# Side-chain changes in a nanobody designed against TrbA

The target is the bacterial conjugal transfer protein TrbA.

Target sequence: MIHEALRLIRVFHDLKQVELAEKLGVSKSHISEIEKGNKSPSLDLIQRYATEFKIPVSSIMFFAEELPNAKSGDKIRSKIAGKVIDILRFVERKADAEDAA

Starting nanobody, numbered sequentially along the chain: QVQLVESGGGLVQAGGSLRLSCAASGSSLIFLVMGWYRQAPGKQRDFLAVILRNGSTIYADSVKGRFTISRDNAKNTAYLQMNSLKVEDTAVYYCAATYSYSLDMSYWGQGTQVTVSS

Predicted starting complex, target first:
């Protein structure tokens, strides 16, 4: 689900909701309602995540769709999500190293 | 080959509601990301909403809270419920779909006219 994907992107970058809100230029309450699944994100907000974390929008959409249902196995879901986030962080670090070289 | 046919457009008074339908053929909807766009005369096509294969939704800021995208996989049909319509919502409305994770749509319907009168 998109709200879980956005929450995990924040958590894996060690950010509090208020810190992410400041980086994205939105209210903390807006981030909270989206992560709870109470509000759908706008495309503009998704693009701000992509810019901030250097993750393509298509990768965020892939993450949102390939996360397993939480009710069907939270432990398995956490392992899969962790591997996806590790892959995204690895790609980001490699891109930064190539730019620095 | 995926084909999309929109229906449900027409003339409606400002403040009114309208429900658009998009019937898909050539693929099951369960494999498709479905979206709605619109184009007013002389303007570029604007994104309105998308619904992912898992039911997650994303909206343009301009229609958030007024429009609702949904899907019925059993009927192979996507919907756009439009409430609190304004004259500026007058446009041709297009259904779109893709198999990809990108929001670059691969398949487009021919469009349905929505006209909102004051």
């Amino acid at each position: 689900m998109i709200h879980e994907a956005l929450r995990l992107i924040r958590v894996f970058h060690d950010l509090k909701q208020v810190e992410l809100a400041e980086k994205l230029g939105v209210s903390k309450s807006h981030i909270s309602e989206i992560e709870k699944g109470n509000k759908s994100p706008s495309l503009d907000l998704i693009q701000r995540y992509a810019t901030e974390f250097k993750i393509p929008v298509s990768s965020i959409m892939f993450f949102a769709e390939e996360l397993p249902n939480a009710k069907s196995g939270d432990k398995i879901r956490s392992k899969i999500a962790g591997k996806v986030i590790d892959i995204l962080r690895f790609v980001e670090r490699k891109a930064d190293a190539e730019d620095a070289a | 080959q995926v084909q999309l046919v929109e229906s449900g457009g027409g003339l409606v008074q400002a403040g009114g509601s309208l429900r658009l339908s998009c019937a898909a053929s050539g693929s099951s909807l369960i494999f498709l990301v479905m979206g709605w766009y619109r184009q007013a005369p002389g303007k570029q096509r604007d994104f309105l909403a998308v619904i992912l294969r898992n039911g997650s939704t994303i909206y343009a800021d301009s229609v958030k809270g007024r429009f609702t995208i949904s899907r019925d996989n059993a009927k192979n049909t996507a919907y756009l419920q439009m409430n609190s319509l304004k004259v500026e919502d007058t446009a041709v409305y297009y259904c779109a779909a893709t198999y990809s994770y990108s929001l670059d749509m691969s398949y487009w319907g021919q469009g349905t006219q929505v006209t909102v009168s004051s």

Every structure, gain, loss and neutral effect described here is a computational estimate, not a measurement.

## Trial 1: Y59T

The CDR2 change Y59T is expected to hurt, so the starting nanobody remains the reference, the best design so far. Threonine keeps the backbone hydrogen bond to target Leu43 but loses the tyrosine's packing against target Ser40, while binder Ile58 loses contact with target Pro41. The shorter side chain probably leaves this target loop less well supported.

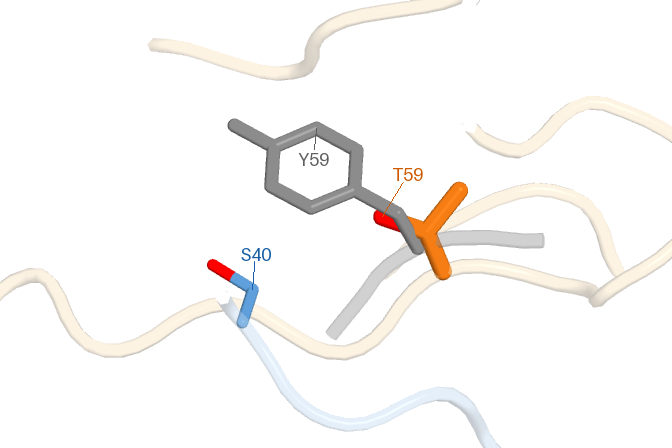
Y59T, with the old side chain in gray, the new one in orange and target Ser40 in blue. Only one of the repeated predictions is pictured each time, with dashes for its possible hydrogen bonds; a bond that most other predictions lack is treated as absent in the text.

## Trial 2: M105L

M105L, in CDR3, is expected to make little difference and is not kept. Neither hydrophobic side chain is in regular contact with TrbA.

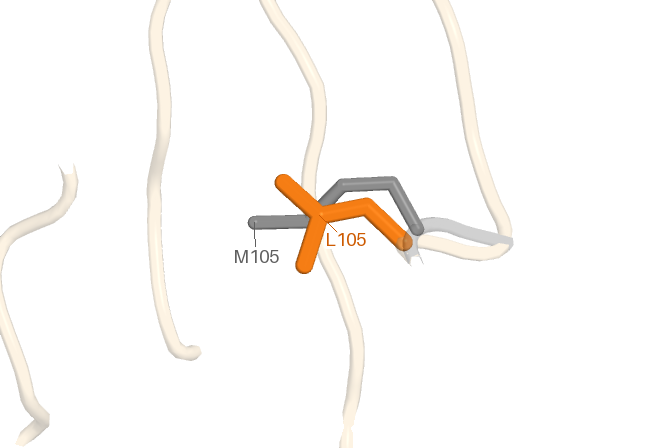
M105L, with no target residue near enough to draw.

## Trial 3: L103V

L103V, also in CDR3, is expected to help, and the variant becomes the reference. Leucine rests against target Leu43, whereas valine touches both Leu43 and Met61; meanwhile, binder Leu52 and Ile58 lose their contacts with that methionine. The compact, branched side chain may let the nanobody settle more comfortably against this hydrophobic surface.

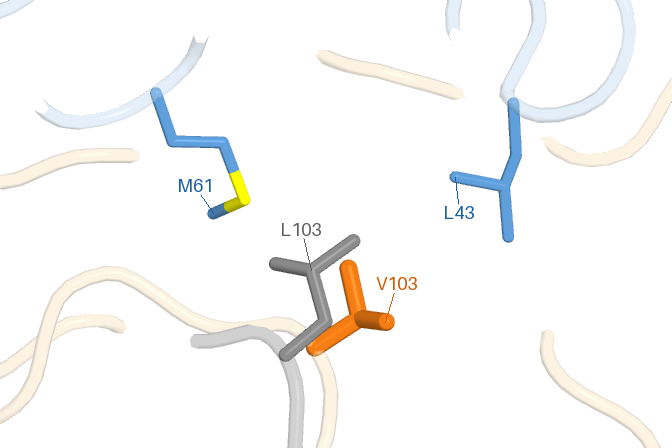
L103V beside target Leu43 and Met61.

## Trial 4: S56G and S102T

Together, S56G in CDR2 and S102T in CDR3 are expected to hurt greatly. In the reference, Ser56 lies against target Ile2 and hydrogen-bonds to its backbone, while binder Ser102 only grazes target Met61. The variant cannot be placed reliably on TrbA. Glycine lacks the hydroxyl for that hydrogen bond, but either change could be responsible.

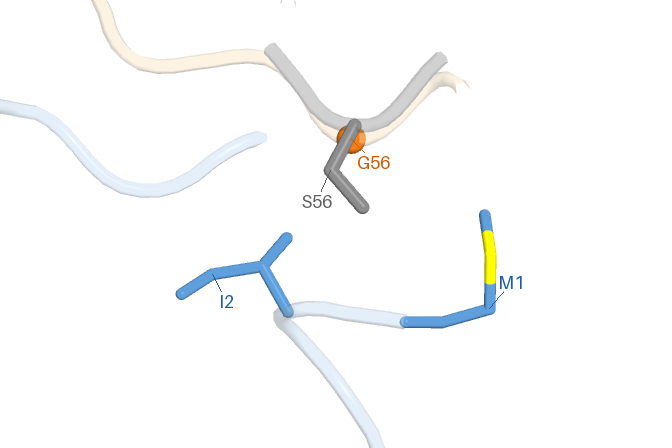
S56G near target Met1 and Ile2.

## Trial 5: S56L

On its own, S56L is expected to hurt severely, leaving no dependable model of the complex. Leucine is bulkier than serine, and its side chain cannot hydrogen-bond to the backbone of target Ile2. The target's N-terminus therefore seems to favor a small, polar partner.

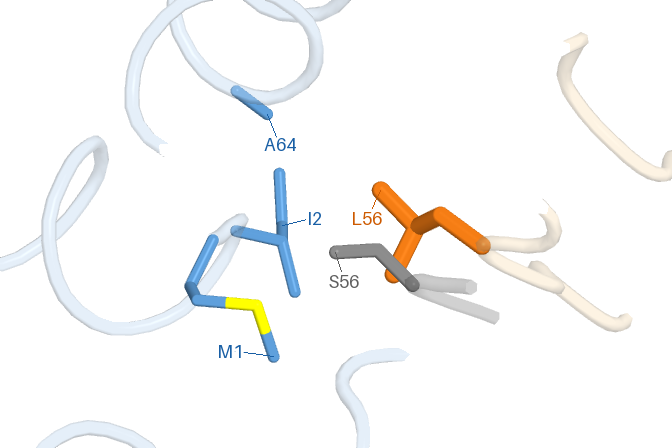
S56L with target Met1, Ile2 and Ala64.

## Trial 6: T57I and S100G

Pairing T57I in CDR2 with S100G in CDR3 is expected to help, and both join L103V in the reference. Binder position 57 trades a hydrogen bond to target Ser40 for packing against the same residue. Position 100 has no lasting target contact before or after. Isoleucine may fit the target loop better, or glycine may ease the CDR3 conformation; the trial does not separate the two.

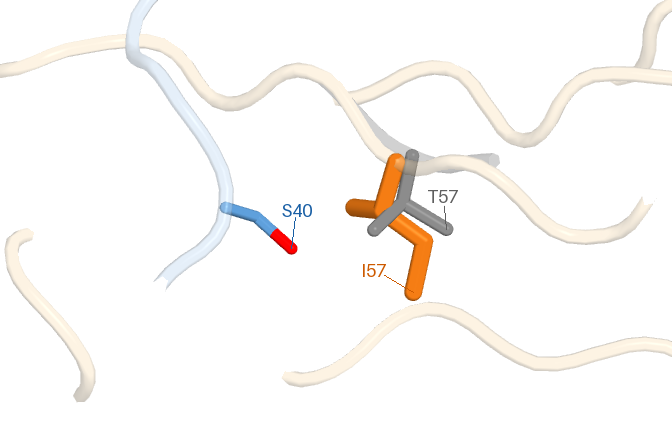
T57I next to target Ser40.

## Trial 7: L32Y

In CDR1, L32Y is expected to hurt, and the reference stands. Neither leucine nor tyrosine steadily touches TrbA, so the contacts do not explain the loss.

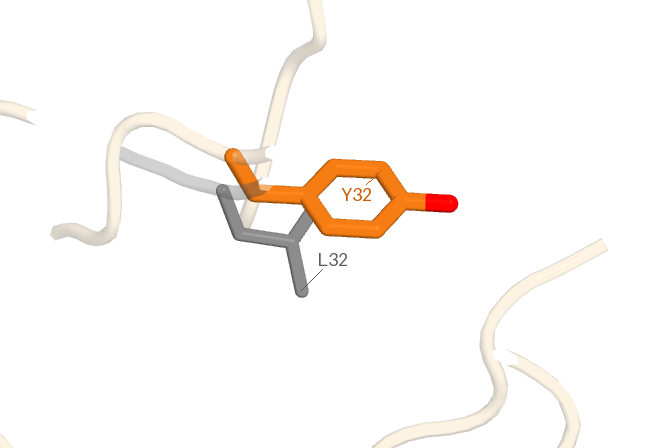
L32Y, with no target residue within drawing range.

## Trial 8: S56L

Applied to the updated reference, S56L is again expected to hurt badly. The serine that hydrogen-bonds to target Ile2 is gone, and the nanobody's placement becomes uncertain. The changes at binder positions 57 and 100 apparently do not make leucine acceptable here.

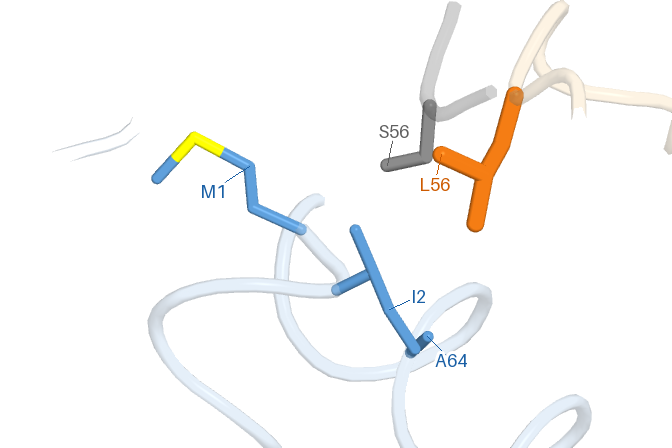
S56L alongside target Met1, Ile2 and Ala64.

## Trial 9: F31N and Y99E

F31N in CDR1 and Y99E in CDR3 are jointly expected neither to help nor to hurt, and the pair is set aside. Two aromatic side chains give way to a polar and an acidic one, at positions that do not consistently reach the target in either form.

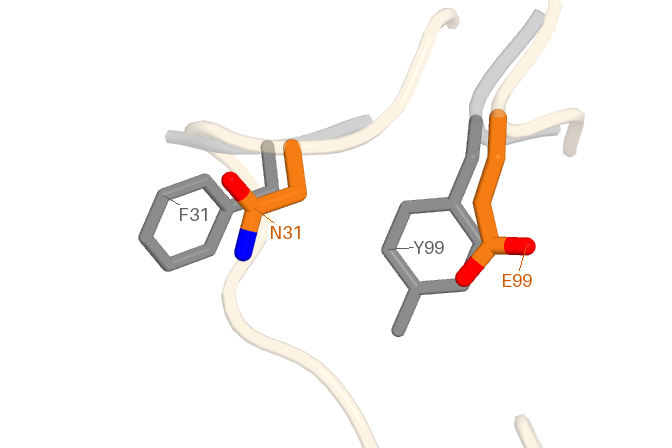
F31N and Y99E, with no target residue close enough to show.

## Trial 10: Y99E and S106D

Little effect is expected from combining Y99E with S106D, so the reference is unchanged. Neither CDR3 position holds a steady target contact before or after, which may be why the added negative charge matters so little.

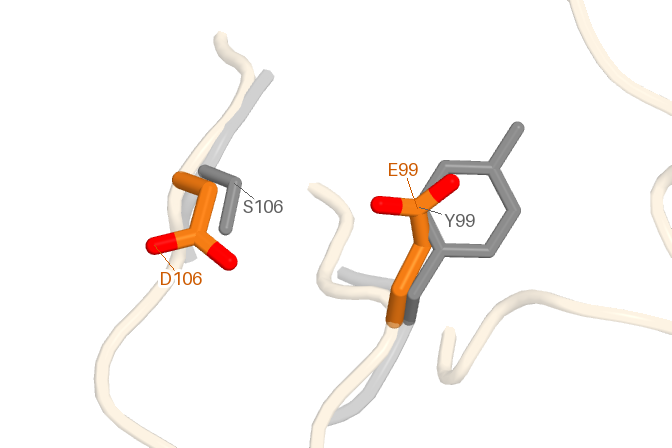
Y99E and S106D, with no target residue near enough to appear.

## Trial 11: L29F, F31N, L32Y and Y99E

The CDR1 changes L29F, F31N and L32Y, together with Y99E in CDR3, are expected to help, and all four enter the reference. None of the old or new residues makes a stable contact with TrbA, leaving the gain unexplained. L32Y is unfavorable alone and the F31N and Y99E pair is neutral, but L29F is never tested separately and cannot take the credit. A joint effect on loop shape is one possibility.

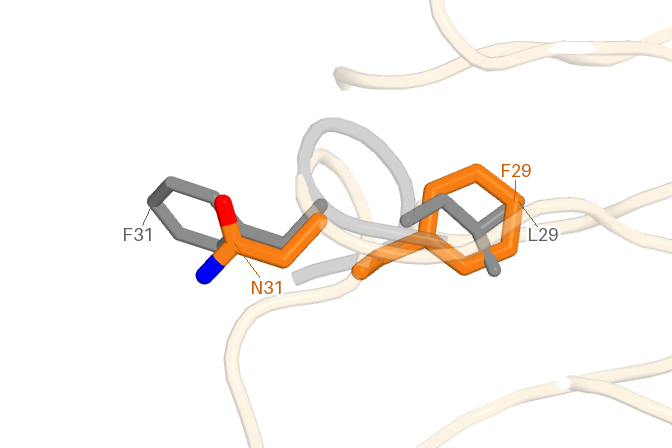
L29F and F31N, with the target too distant to be drawn.

## Trial 12: S56R, I58L, Y59D and S102D

S56R, I58L and Y59D in CDR2, with S102D in CDR3, are expected to hurt substantially. In the reference, Ser56 bonds to target Ile2, Ile58 sits against target Leu43 and Ile46, and Ser102 brushes target Met61. Binder Tyr59 covers target Ser40 and forms backbone hydrogen bonds with target Pro41 and Leu43. The variant has no trustworthy bound arrangement. Three new charges at uncharged contacts could be costly, though no single change can be blamed.

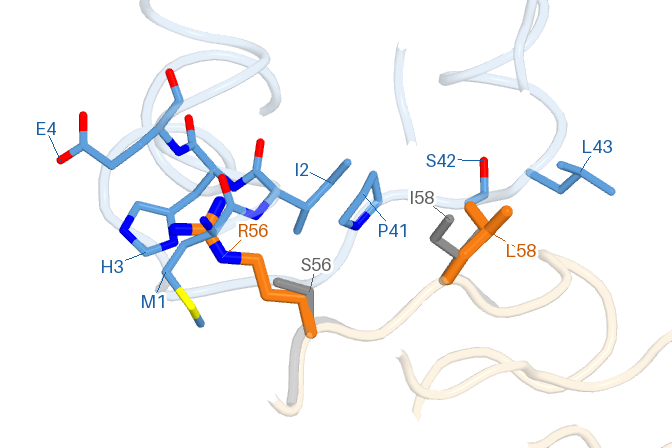
I58L and S56R laid onto the earlier design's pose, with target Met1 to Glu4 and Pro41 to Leu43.

## Trial 13: L52P and Y59G

The CDR2 pair L52P and Y59G is expected to hurt greatly. It removes the side chains that rest on target Glu65 and Ser40, respectively, and no reliable complex emerges. Proline restricts the backbone and glycine loosens it, so either might also disturb the shape of CDR2.

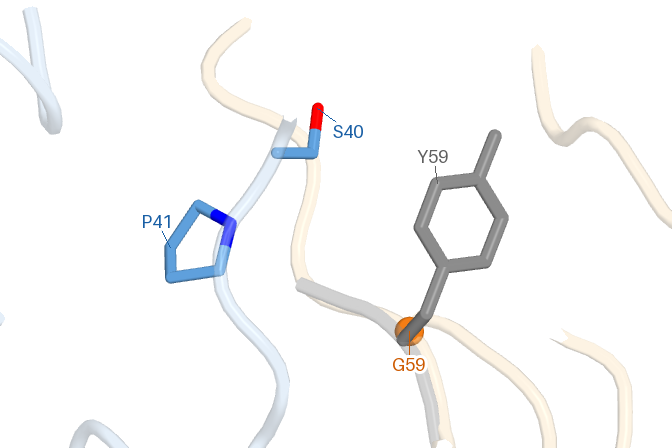
Y59G overlaid on the earlier design's pose, near target Ser40 and Pro41.

## Trial 14: R53K

R53K, in CDR2, is expected to hurt sharply. Lysine retains the packing and backbone hydrogen bond with target Glu65 but loses the salt bridge. Binder Asn54 gains a backbone hydrogen bond to that glutamate and loses contact with target Met1. Positive charge alone appears insufficient: arginine's longer reach and broad guanidinium group probably suit the carboxylate better.

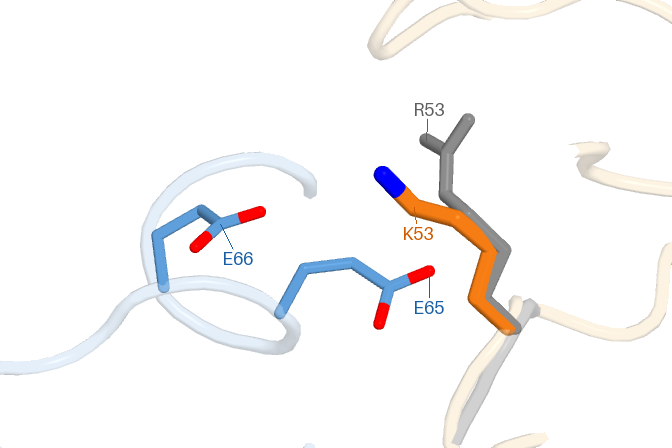
R53K with target Glu65 and Glu66.

## Trial 15: R53K, I57T, I58V and V103L

Combining R53K and I58V with the reversions I57T and V103L is expected to hurt considerably. The salt bridge to target Glu65 again disappears as binder Asn54 gains its backbone bond. Binder Thr57 replaces packing with a hydrogen bond to target Ser40, and Leu103 stays against target Leu43. Binder Val58 also keeps that leucine contact, while exchanging target Ile46 for Pro41, Ser42 and Met61. Touching more residues does not rescue the variant, plausibly because the salt bridge is missing.

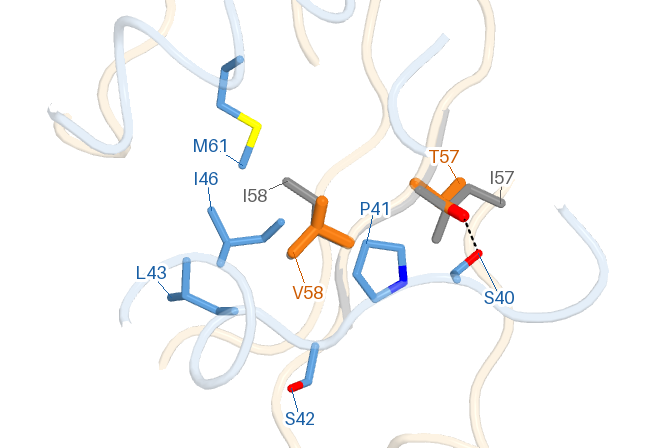
I58V and I57T among target Ser40 to Leu43, Ile46 and Met61.

## Trial 16: Y32P, R53K, I57T and V103L

With Y32P in CDR1, the set R53K, I57T and V103L is expected to hurt, though less than R53K alone. Binder positions 53, 54 and 57 behave as in the previous trial, and position 32 still lacks a steady target contact. Binder Leu103 and Leu52 both gain contact with target Met61, while framework Asp61 loses its hydrogen bond to target Ser42. The added hydrophobic packing may offset part of the loss, but the four changes cannot be disentangled.

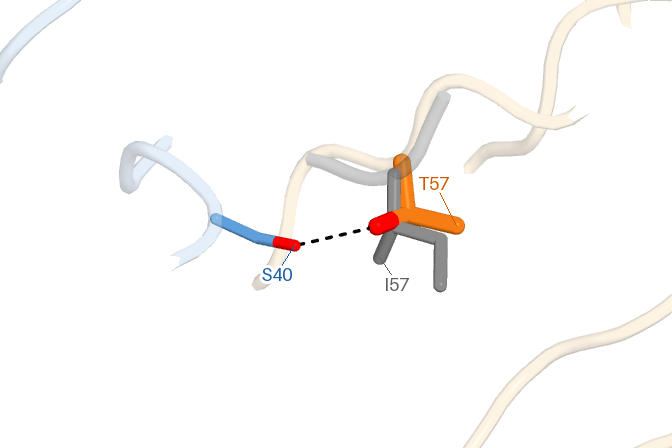
I57T beside target Ser40.

## Trial 17: S102Y

The single CDR3 change S102Y is expected to hurt severely. Serine only skims target Met61, whereas tyrosine presses against both Met61 and Leu43. These added contacts do not themselves explain the loss; the ring may crowd a patch already served by binder Tyr101 and Val103.

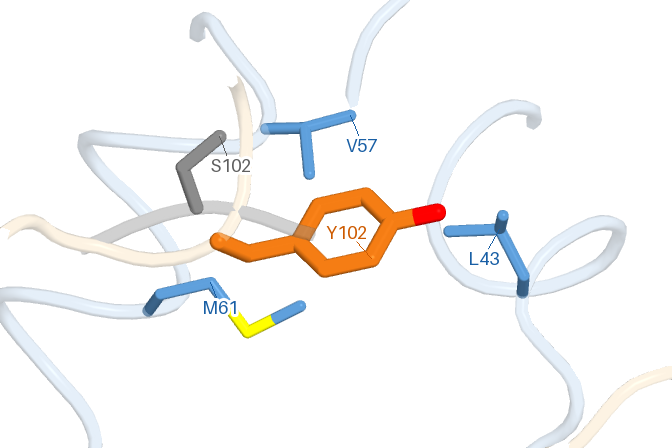
S102Y with target Leu43, Val57 and Met61.

## Trial 18: Y59R

Y59R is expected to be roughly neutral and is not adopted. The backbone hydrogen bonds to target Pro41 and Leu43 persist, and arginine replaces packing on target Ser40 with a hydrogen bond to its backbone. Taken with Y59T, this suggests that the position needs a side chain long enough to engage that serine, aromatic or not.

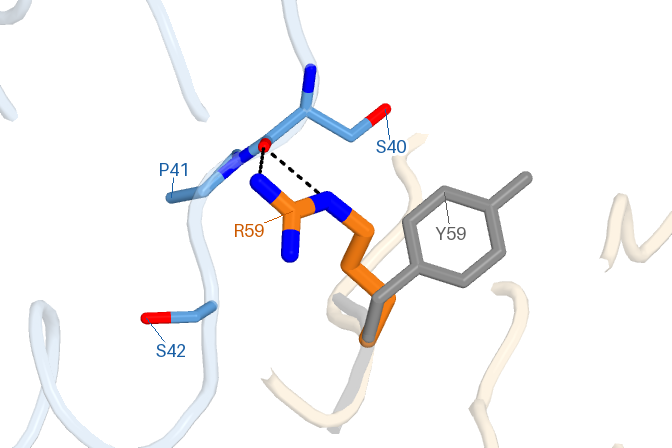
Y59R near target Ser40, Pro41 and Ser42.

## Trial 19: L52M, N54Y, S56G and Y101K

L52M, N54Y and S56G in CDR2, plus Y101K in CDR3, are expected to hurt greatly. In the reference, Leu52 touches target Glu65, and Ser56 bonds to target Ile2. Binder Asn54 contacts target Met1 and Glu65 and bonds to the Ala64 backbone. Binder Tyr101 lies across target Met61, Phe62 and Glu65 and hydrogen-bonds to Glu66. The variant cannot be positioned with confidence, perhaps because so many of these contacts are disturbed at once.

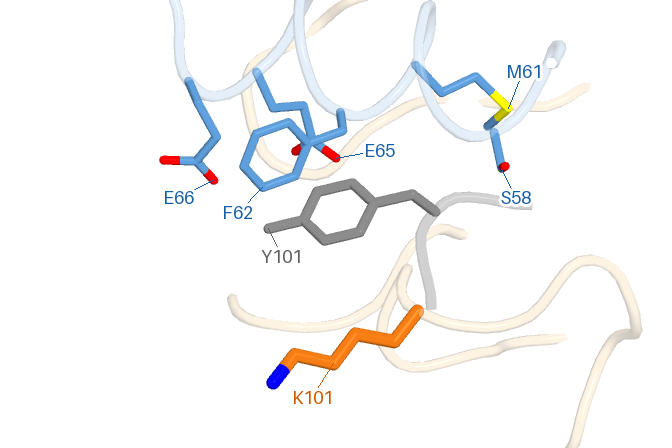
Y101K superposed on the earlier design's pose, with target Ser58, Met61, Phe62, Glu65 and Glu66.

## The final design and what TrbA favors

The best design is the reference established in trial 11, carrying L29F, F31N, L32Y, T57I, Y99E, S100G and L103V. It is predicted to be far better than the starting nanobody, and its interface is modelled with confidence.

Final sequence: QVQLVESGGGLVQAGGSLRLSCAASGSSFINYVMGWYRQAPGKQRDFLAVILRNGSIIYADSVKGRFTISRDNAKNTAYLQMNSLKVEDTAVYYCAATEGYSVDMSYWGQGTQVTVSS

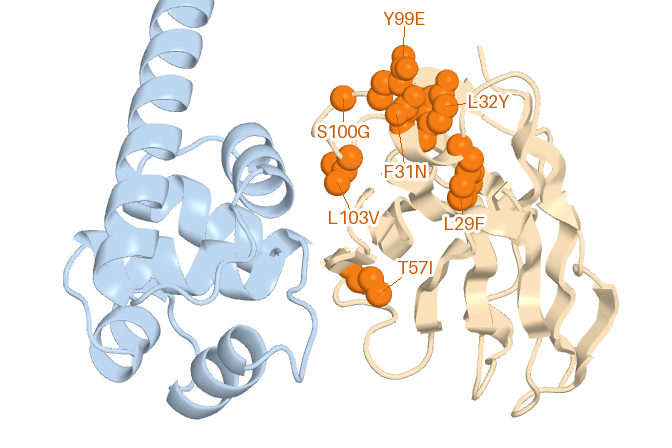
The final complex, with TrbA in pale blue, the nanobody in pale orange and side chains that differ from the start as orange spheres.

Around target Glu65 and the N-terminus, the predictions favor arginine at binder position 53 for its salt bridge and a small hydrogen-bonding serine at 56. Binder Leu52, Asn54 and Tyr101 add packing and polar contacts, although none is tested alone.

Along target Ser40 to Leu43, they favor a long side chain, tyrosine or arginine, at binder position 59, with its backbone hydrogen bonds intact. Binder Ile57 also rests here, though its benefit is seen only together with Gly100. Target Leu43 is met by hydrophobic binder residues: framework Phe47, Ile58 and Val103, where valine is preferred to leucine.

The predictions argue against lysine at binder position 53, leucine at 56, threonine at 59 and a bulky ring at 102. Changes away from the interface can be favorable in combination, but neither a conserved charge nor extra contacts guarantee better predicted binding.